# Shaping a minibinder for a DUF7674 protein

The target is a DUF7674 domain-containing protein from a Gammaproteobacteria bacterium. Its binding site spans several helices and loops, mixing aromatic side chains with acidic and other polar groups.

Target sequence: MTLLELYNTCRKRFPELVHKVDEEHKRLWGSVGEEFAYSWFETLAHTLNHEMNHGVDPVELAGLFEYLEETYLTGDEEVKNCIDVGFTESLFWQVPPTKAARYWLLLPNTLKDLYIDFHDTKPA

Starting binder, 68 residues: SERRAERRAPFREENEVFIEQRIEDTGVDAEIEEALDEFSEVEDSDNLDEFQDSLEAVPEAFNAKAAQ

Backbone model:
Amino acid sequence: MTLLELYNTCRKRFPELVHKVDEEHKRLWGSVGEEFAYSWFETLAHTLNHEMNHGVDPVELAGLFEYLEETYLTGDEEVKNCIDVGFTESLFWQVPPTKAARYWLLLPNTLKDLYIDFHDTKPA
Amino acid sequence: SERRAERRAPFREENEVFIEQRIEDTGVDAEIEEALDEFSEVEDSDNLDEFQDSLEAVPEAFNAKAAQ
């Protein structure tokens, strides 16, 4: 799986979430496009962090987390790097530990390992 | 880790393309130049707060100029 395939497949699988992320990315950077996948996936993480802070049911995020694990495991090196430094590095930023704990429990082990590798700790 | 900066290079390249497009569209002022300098100083930081704050400040500076 290539980075372009990741970008396009994500849009088909999660159209409502993608719309939210696209609008936030356009607000910040003035545009959205497949050539800016790292920036887009970083914005995805911030969108999820915002939803966590507003108490979204963790089950609502589970499908996306599972998709990103599957994509990490089957993707090329650029896909793996994008999920690592674009998405996972930024996940849980400014989410209080008491809120983050519920979502961490549902986070797949692959993504947990990426998070801990960078942060040296859990978010909760 | 210490190799995080190298892993971030593609992300940084994307940001630079956005920045070039925004400079062409809106121009620069002192606030934009300051934000770009800070972003350059922290682009490989393991301090997540510093990195994320600088990453947000750049597009916000361009958006503030565009609103003038």

All structures and outcomes here are computed, so each verdict on binding is a prediction from a modeled interface, not a measurement. Every round mutates the incumbent, the best binder so far, and is judged against it. Mutations carry forward only when a variant becomes the incumbent.

## Round 1: p.Ile19Ala

Problem: Ile19, in the binder's first helix, only grazes target Trp29. What happens when it shrinks to alanine?

Solution: Predicted binding is sharply reduced, and the variant cannot be placed reliably on the target. So slight a contact hardly explains this; isoleucine may help support the binder's own fold.

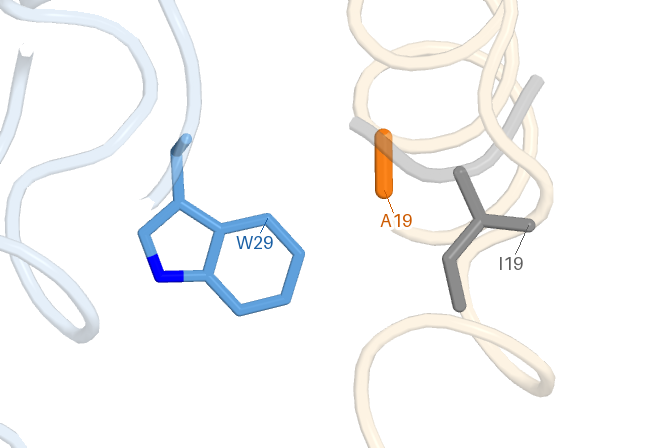
p.Ile19Ala overlaid on the earlier pose near target Trp29, with the old side chain gray, the new one orange and target residues blue. The close-ups each come from a single predicted structure, whose polar contacts are dashed; only those that persist from model to model count as bonds in the text.

## Round 2: p.Phe11Gln

Problem: Binder Phe11, in helix 1, rests against target Tyr38, Ser39 and Glu42. How does polar glutamine fare there?

Solution: Predicted affinity is lower. Gln11 keeps the contact with target Tyr38 and hydrogen-bonds to Glu42, but leaves Ser39. The new bond probably cannot repay the loss of the ring's broad surface.

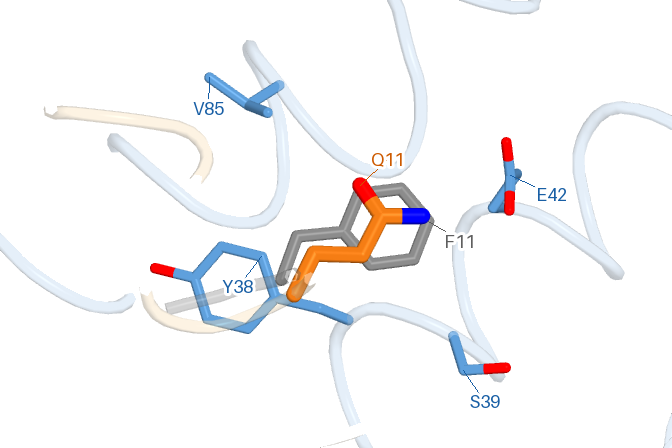
p.Phe11Gln among target Tyr38, Ser39, Glu42 and Val85.

## Round 3: p.Phe11Ile

Problem: What if the same binder ring, lying against target Tyr38, Ser39 and Glu42, becomes hydrophobic isoleucine?

Solution: Predicted binding is greatly reduced. Ile11 touches target Tyr38 and Val85 but loses Ser39 and Glu42, and contacts along the binder's third helix also disappear. Hydrophobicity alone seems insufficient, with reach and flat shape likely mattering too.

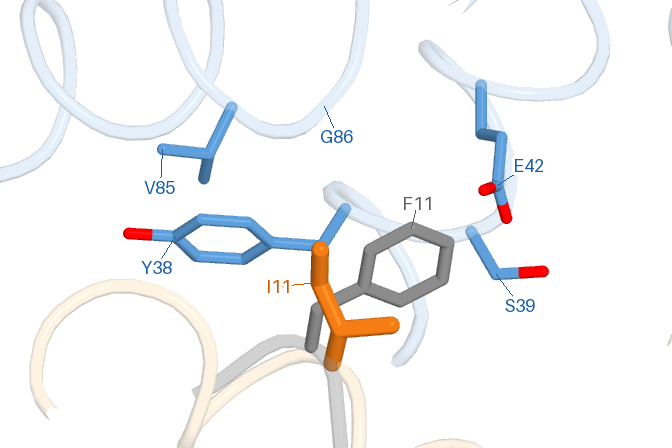
p.Phe11Ile with target Tyr38, Ser39, Glu42 and Val85.

## Round 4: p.Arg8Tyr

Problem: In helix 1, binder Arg8 lies against target Val85 and forms a salt bridge with Glu89. What does tyrosine do in its place?

Solution: The variant has much lower predicted affinity. Tyr8 touches both target residues and hydrogen-bonds to Glu89, but a neutral hydroxyl is probably a poor substitute for a positive charge beside this acid.

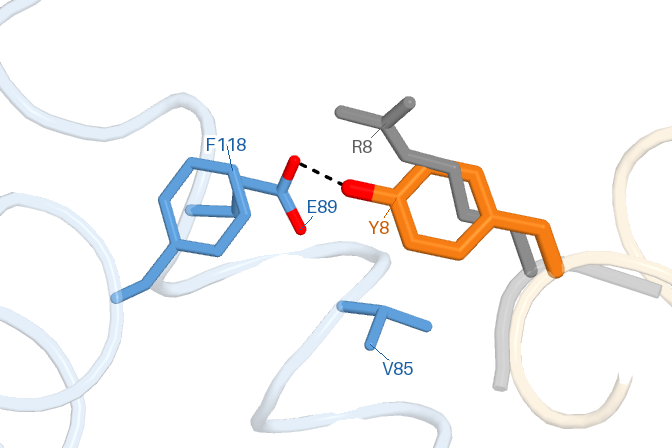
p.Arg8Tyr beside target Val85, Glu89 and Phe118.

## Round 5: p.Phe51Leu

Problem: Binder Phe51, in helix 3, makes only glancing contact with target Glu89. How does leucine compare?

Solution: Predicted binding is reduced. Leu51 has no persistent contact with the target, while the binder's first helix gains contacts and its third loses some. The ring may help set how those helices sit together.

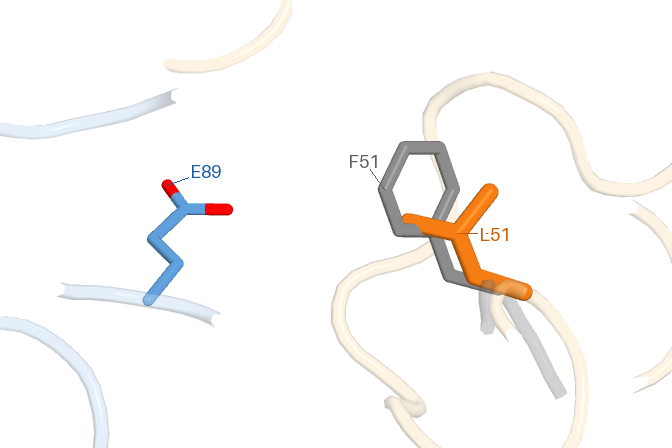
p.Phe51Leu near target Glu89.

## Round 6: p.Asp46Phe + p.Val58Trp

Problem: The binder's loop residue Asp46 brushes target Phe118, and its helix 3 residue Val58 leans on target Trp29. What follows when both become aromatic?

Solution: Predicted affinity is far lower, and no dependable bound arrangement emerges. Tryptophan may crowd the interface, or phenylalanine may disturb the loop; their effects cannot be separated.

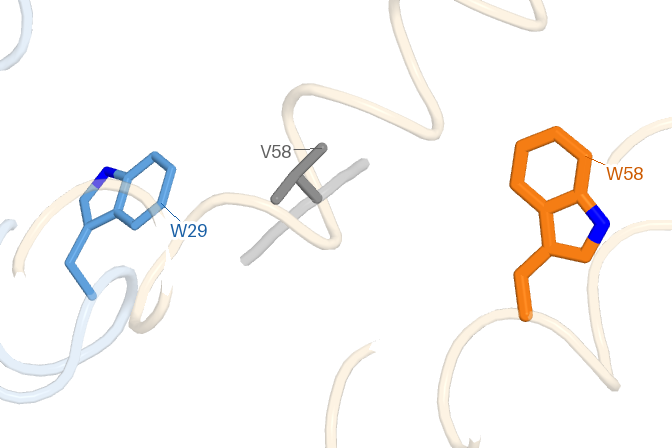
p.Val58Trp overlaid on the earlier pose beside target Trp29.

## Round 7: p.Gln52Asn + p.Glu56Leu

Problem: In helix 3, binder Gln52 hydrogen-bonds to target His46 and Ser90 and touches Trp93, which binder Glu56 scarcely reaches. What comes of pairing a shorter amide with a leucine?

Solution: Predicted binding is improved, making this the incumbent. Asn52 keeps target Ser90 and Trp93 but lets go of His46, while Leu56 settles against Trp93. Extra nonpolar cover for that ring is a plausible reason, though neither mutation is tested alone.

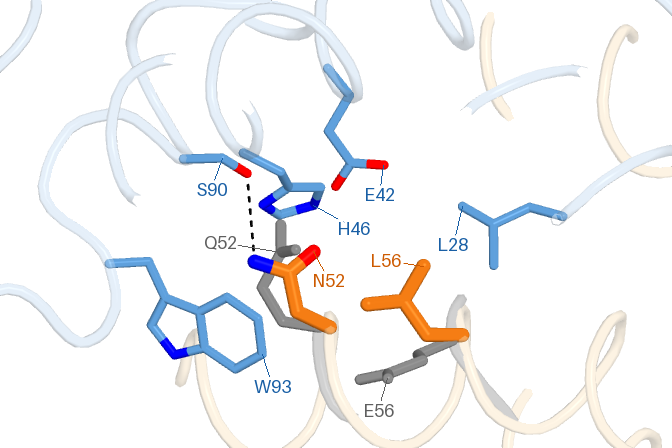
p.Gln52Asn + p.Glu56Leu with target His46, Ser90 and Trp93.

## Round 8: p.Pro59Ala

Problem: Binder Pro59, in helix 3, sits against target Leu28 and Trp29. What is the effect of alanine here?

Solution: Predicted affinity is lower. Ala59 keeps both contacts, but binder Asn52 and Asn63 lose their respective hydrogen bonds to target Ser90 and the Leu28 backbone. Although alanine usually suits helices, proline may provide a local shape that positions these residues.

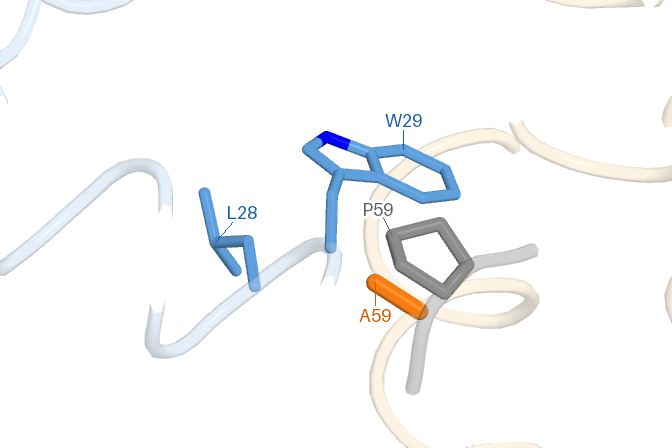
p.Pro59Ala beside target Leu28 and Trp29.

## Round 9: p.Leu48Phe + p.Asn52Gln

Problem: In helix 3, binder Leu48 touches target Glu89, Trp93, Phe118 and His119, while binder Asn52 engages target Ser90 and Trp93. What if both side chains grow?

Solution: The pair reduces predicted binding. Phe48 adds a contact with target Ser90, and Gln52 adds hydrogen bonds to target Glu42 and His46. Those gains do not explain the result, although binder Arg8 slipping off target Val85 suggests a cost elsewhere.

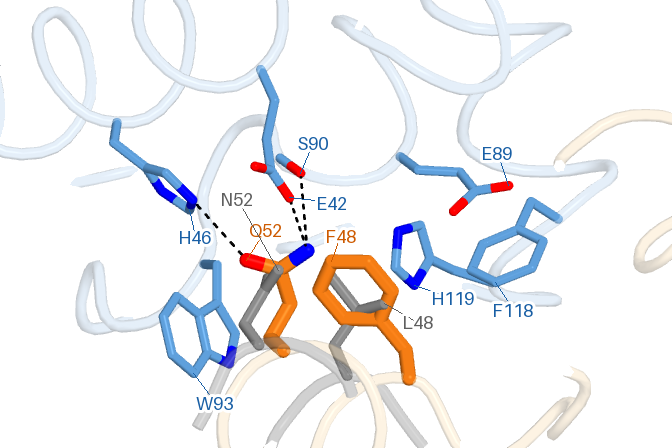
p.Leu48Phe + p.Asn52Gln among target Glu42, His46, Ser90, Trp93 and Phe118.

## Round 10: p.Arg8Glu + p.Phe11Gln

Problem: Binder Arg8 pairs with target Glu89 and touches Val85; binder Phe11 covers target Tyr38, Ser39 and Glu42. How do an acid and an amide fare in their places?

Solution: Predicted binding is severely reduced, with no trustworthy placement on the target. Glu8 would likely repel target Glu89, compounding a glutamine substitution that is already unfavorable alone.

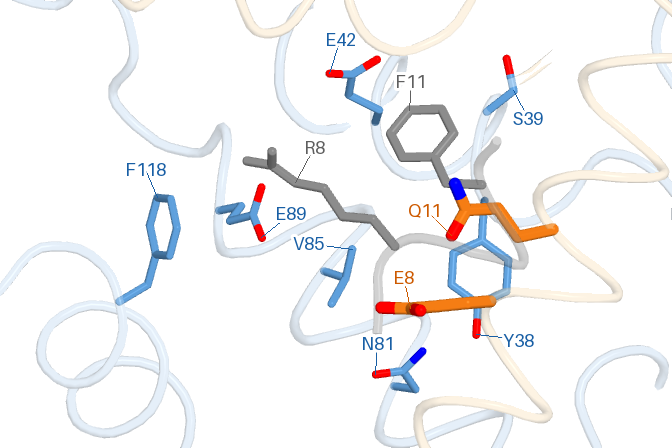
p.Arg8Glu + p.Phe11Gln overlaid on the earlier pose near target Tyr38, Glu42, Val85 and Glu89.

## Round 11: p.Glu14Lys + p.Phe51His

Problem: Binder Glu14, in helix 1, touches target Phe36 and Tyr38 and hydrogen-bonds to the backbone of Ala37, Tyr38 and Ser39. Binder Phe51 now skims target Glu42. What do lysine and histidine bring?

Solution: Predicted affinity is much lower, and the bound position becomes uncertain. Glutamate probably accepts bonds from backbone NH groups at the start of a target helix, which lysine's side chain cannot do. Histidine may share the blame.

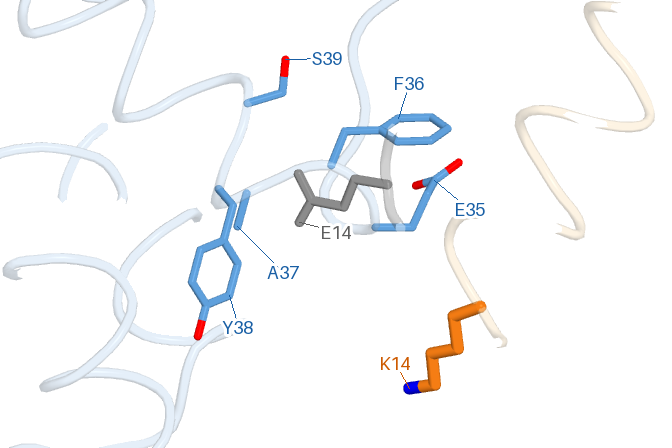
p.Glu14Lys overlaid on the earlier pose beside target Phe36, Ala37, Tyr38 and Ser39.

## Round 12: p.Arg7Lys

Problem: Binder Arg7, in helix 1, hydrogen-bonds to target Asn81, forms a salt bridge with Asp84 and touches Val85. How does another positive side chain compare?

Solution: Predicted affinity is higher, and Lys7 joins the incumbent. It preserves the salt bridge, the backbone hydrogen bond and the contact with target Val85, trading the other bond to Asn81 for packing. Lysine may fit the same charge more comfortably into this space.

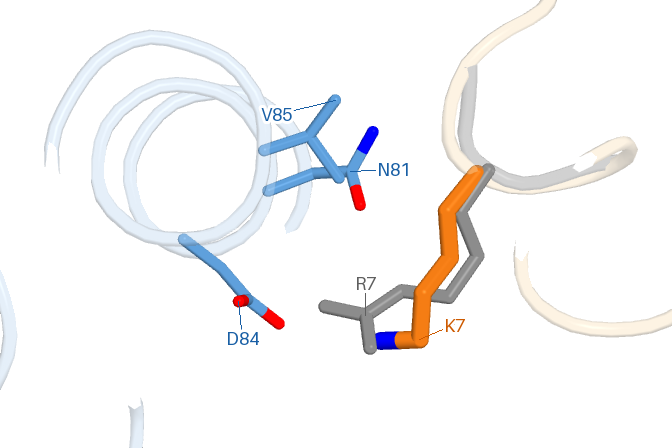
p.Arg7Lys with target Asn81, Asp84 and Val85.

## Round 13: p.Asp49Ser

Problem: Binder Asp49, in helix 3, hydrogen-bonds to target Trp93. What happens with serine, a smaller polar residue?

Solution: Predicted binding is strongly reduced. Ser49 hardly reaches the tryptophan, and the bond is gone. Aspartate's longer, charged side chain is probably a better partner for the indole NH.

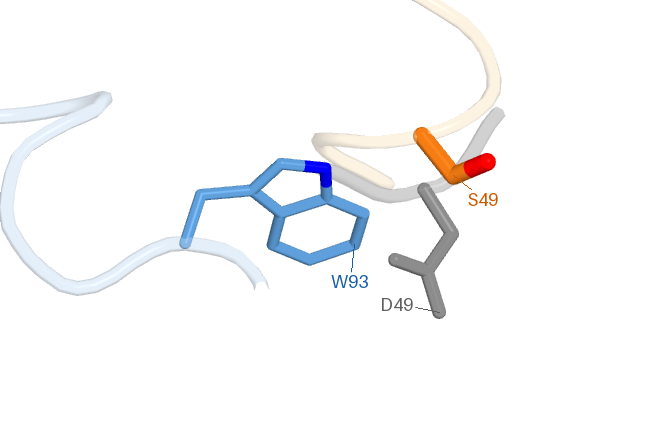
p.Asp49Ser beside target Trp93.

## Round 14: p.Leu48Phe

Problem: Binder Leu48 now rests on target Glu89 and Trp93. What does phenylalanine do as a single mutation?

Solution: It lowers predicted affinity. The ring also reaches target Ser90, Phe118 and His119, but binder Asn52 loses its bond to Ser90 and binder Asp46 leaves Phe118. The extra bulk may displace useful neighbors.

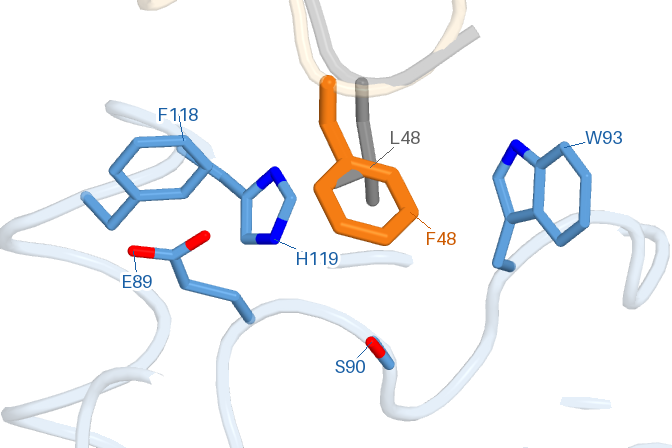
p.Leu48Phe among target Glu89, Ser90, Trp93, Phe118 and His119.

## Round 15: p.Leu55Phe

Problem: Binder Leu55, in helix 3, lies against target Trp29. How does an aromatic ring fare here?

Solution: Predicted binding is greatly reduced. Phe55 retains target Trp29 and adds Ser39 and Glu42, so the contacts offer no clear explanation. Crowding beside those polar groups is one possibility.

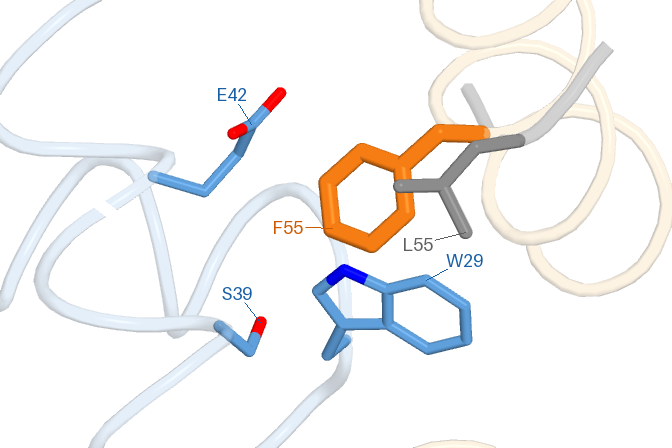
p.Leu55Phe with target Trp29, Ser39 and Glu42.

## Round 16: p.Phe18Leu

Problem: Binder Phe18, in helix 1, nestles among target His25, Trp29 and Phe36. What changes with leucine?

Solution: Predicted binding is improved, and this variant becomes the incumbent. Leu18 keeps the same partners, while binder Arg4, Glu14 and Ile19 gain packing against target Val85, Ala37 and Trp29, respectively. A smaller side chain may let the whole helix settle closer.

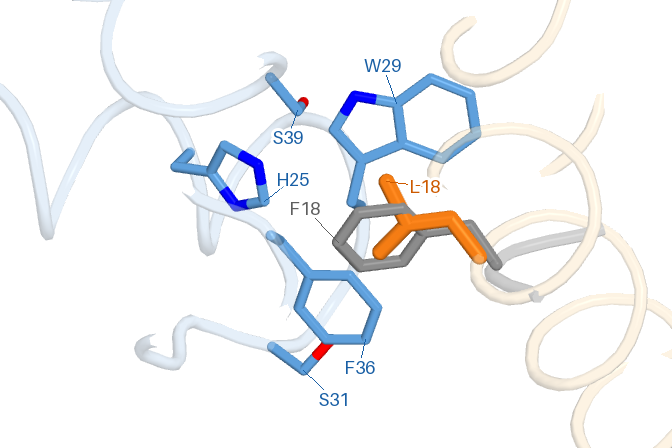
p.Phe18Leu among target His25, Trp29 and Phe36.

## Round 17: p.Asp49Ser

Problem: Binder Asp49 still hydrogen-bonds to target Trp93. How does serine fare now that the binder carries Leu18?

Solution: Predicted affinity is again far lower. Ser49 does lie against target Trp93 this time, but without the hydrogen bond, and bonds to target Leu28 and Ser90 also vanish. Touching the ring apparently cannot replace bonding to it.

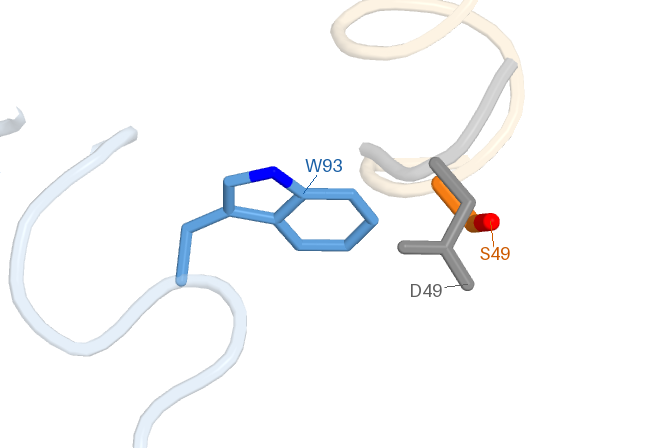
p.Asp49Ser next to target Trp93.

## Round 18: p.Pro59Ala

Problem: Binder Pro59 still contacts target Leu28 and Trp29. What does alanine do in a binder carrying Lys7 and Leu18?

Solution: Predicted binding is reduced. Ala59 keeps the local contacts, but the same hydrogen bonds disappear as in round 8, supporting the idea that proline helps position helix 3.

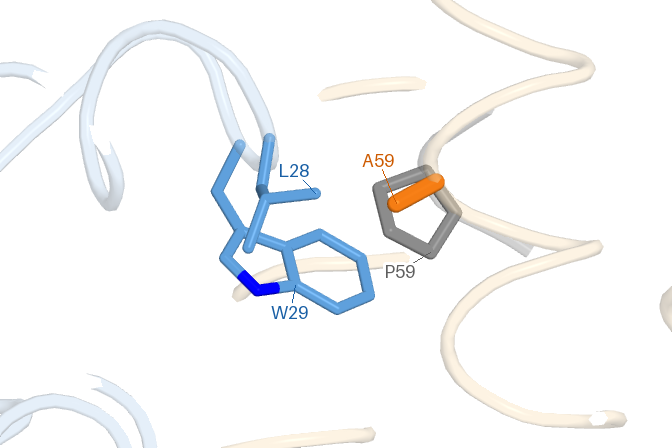
p.Pro59Ala with target Leu28 and Trp29.

## The resulting design

The best design is the round 16 incumbent, p.Arg7Lys + p.Phe18Leu + p.Gln52Asn + p.Glu56Leu. Its predicted affinity is much higher than the starting binder's, and its interface is modeled with confidence.

Final sequence: SERRAEKRAPFREENEVLIEQRIEDTGVDAEIEEALDEFSEVEDSDNLDEFNDSLLAVPEAFNAKAAQ

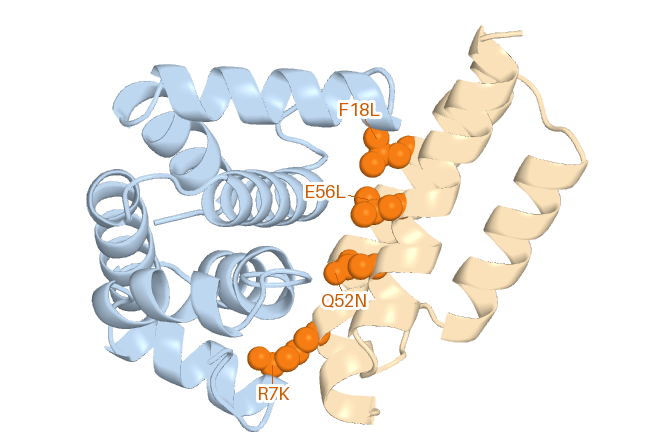
The final complex, with the target pale blue, the binder pale orange and side chains that differ from the start as orange spheres.

## What this target wants from a binder

On binder helix 1, the predictions favor positive charges facing target Asp84 and Glu89, supplied by Arg4 (never varied), Lys7 and Arg8. They also favor an aromatic ring at position 11 against target Tyr38, and leucine at 18 among target His25, Trp29 and Phe36. Binder Glu14 appears to anchor the target backbone from Ala37 to Ser39, though it is never mutated alone.

On binder helix 3, the favored arrangement surrounds target Trp93 with a hydrogen-bonding aspartate at 49, leucine at 48, and the jointly introduced Asn52 and Leu56. Farther along, binder Leu55 and Pro59 meet target Trp29.

The predictions discourage removing the charge at binder position 8, swapping Asp49 for serine or Pro59 for alanine, and enlarging Leu48 or Leu55 to phenylalanine. They also favor keeping binder Ile19 and Phe51 despite their limited contact with the target. On this surface, a side chain that fits and preserves the surrounding polar bonds seems to count for more than one that simply touches more residues.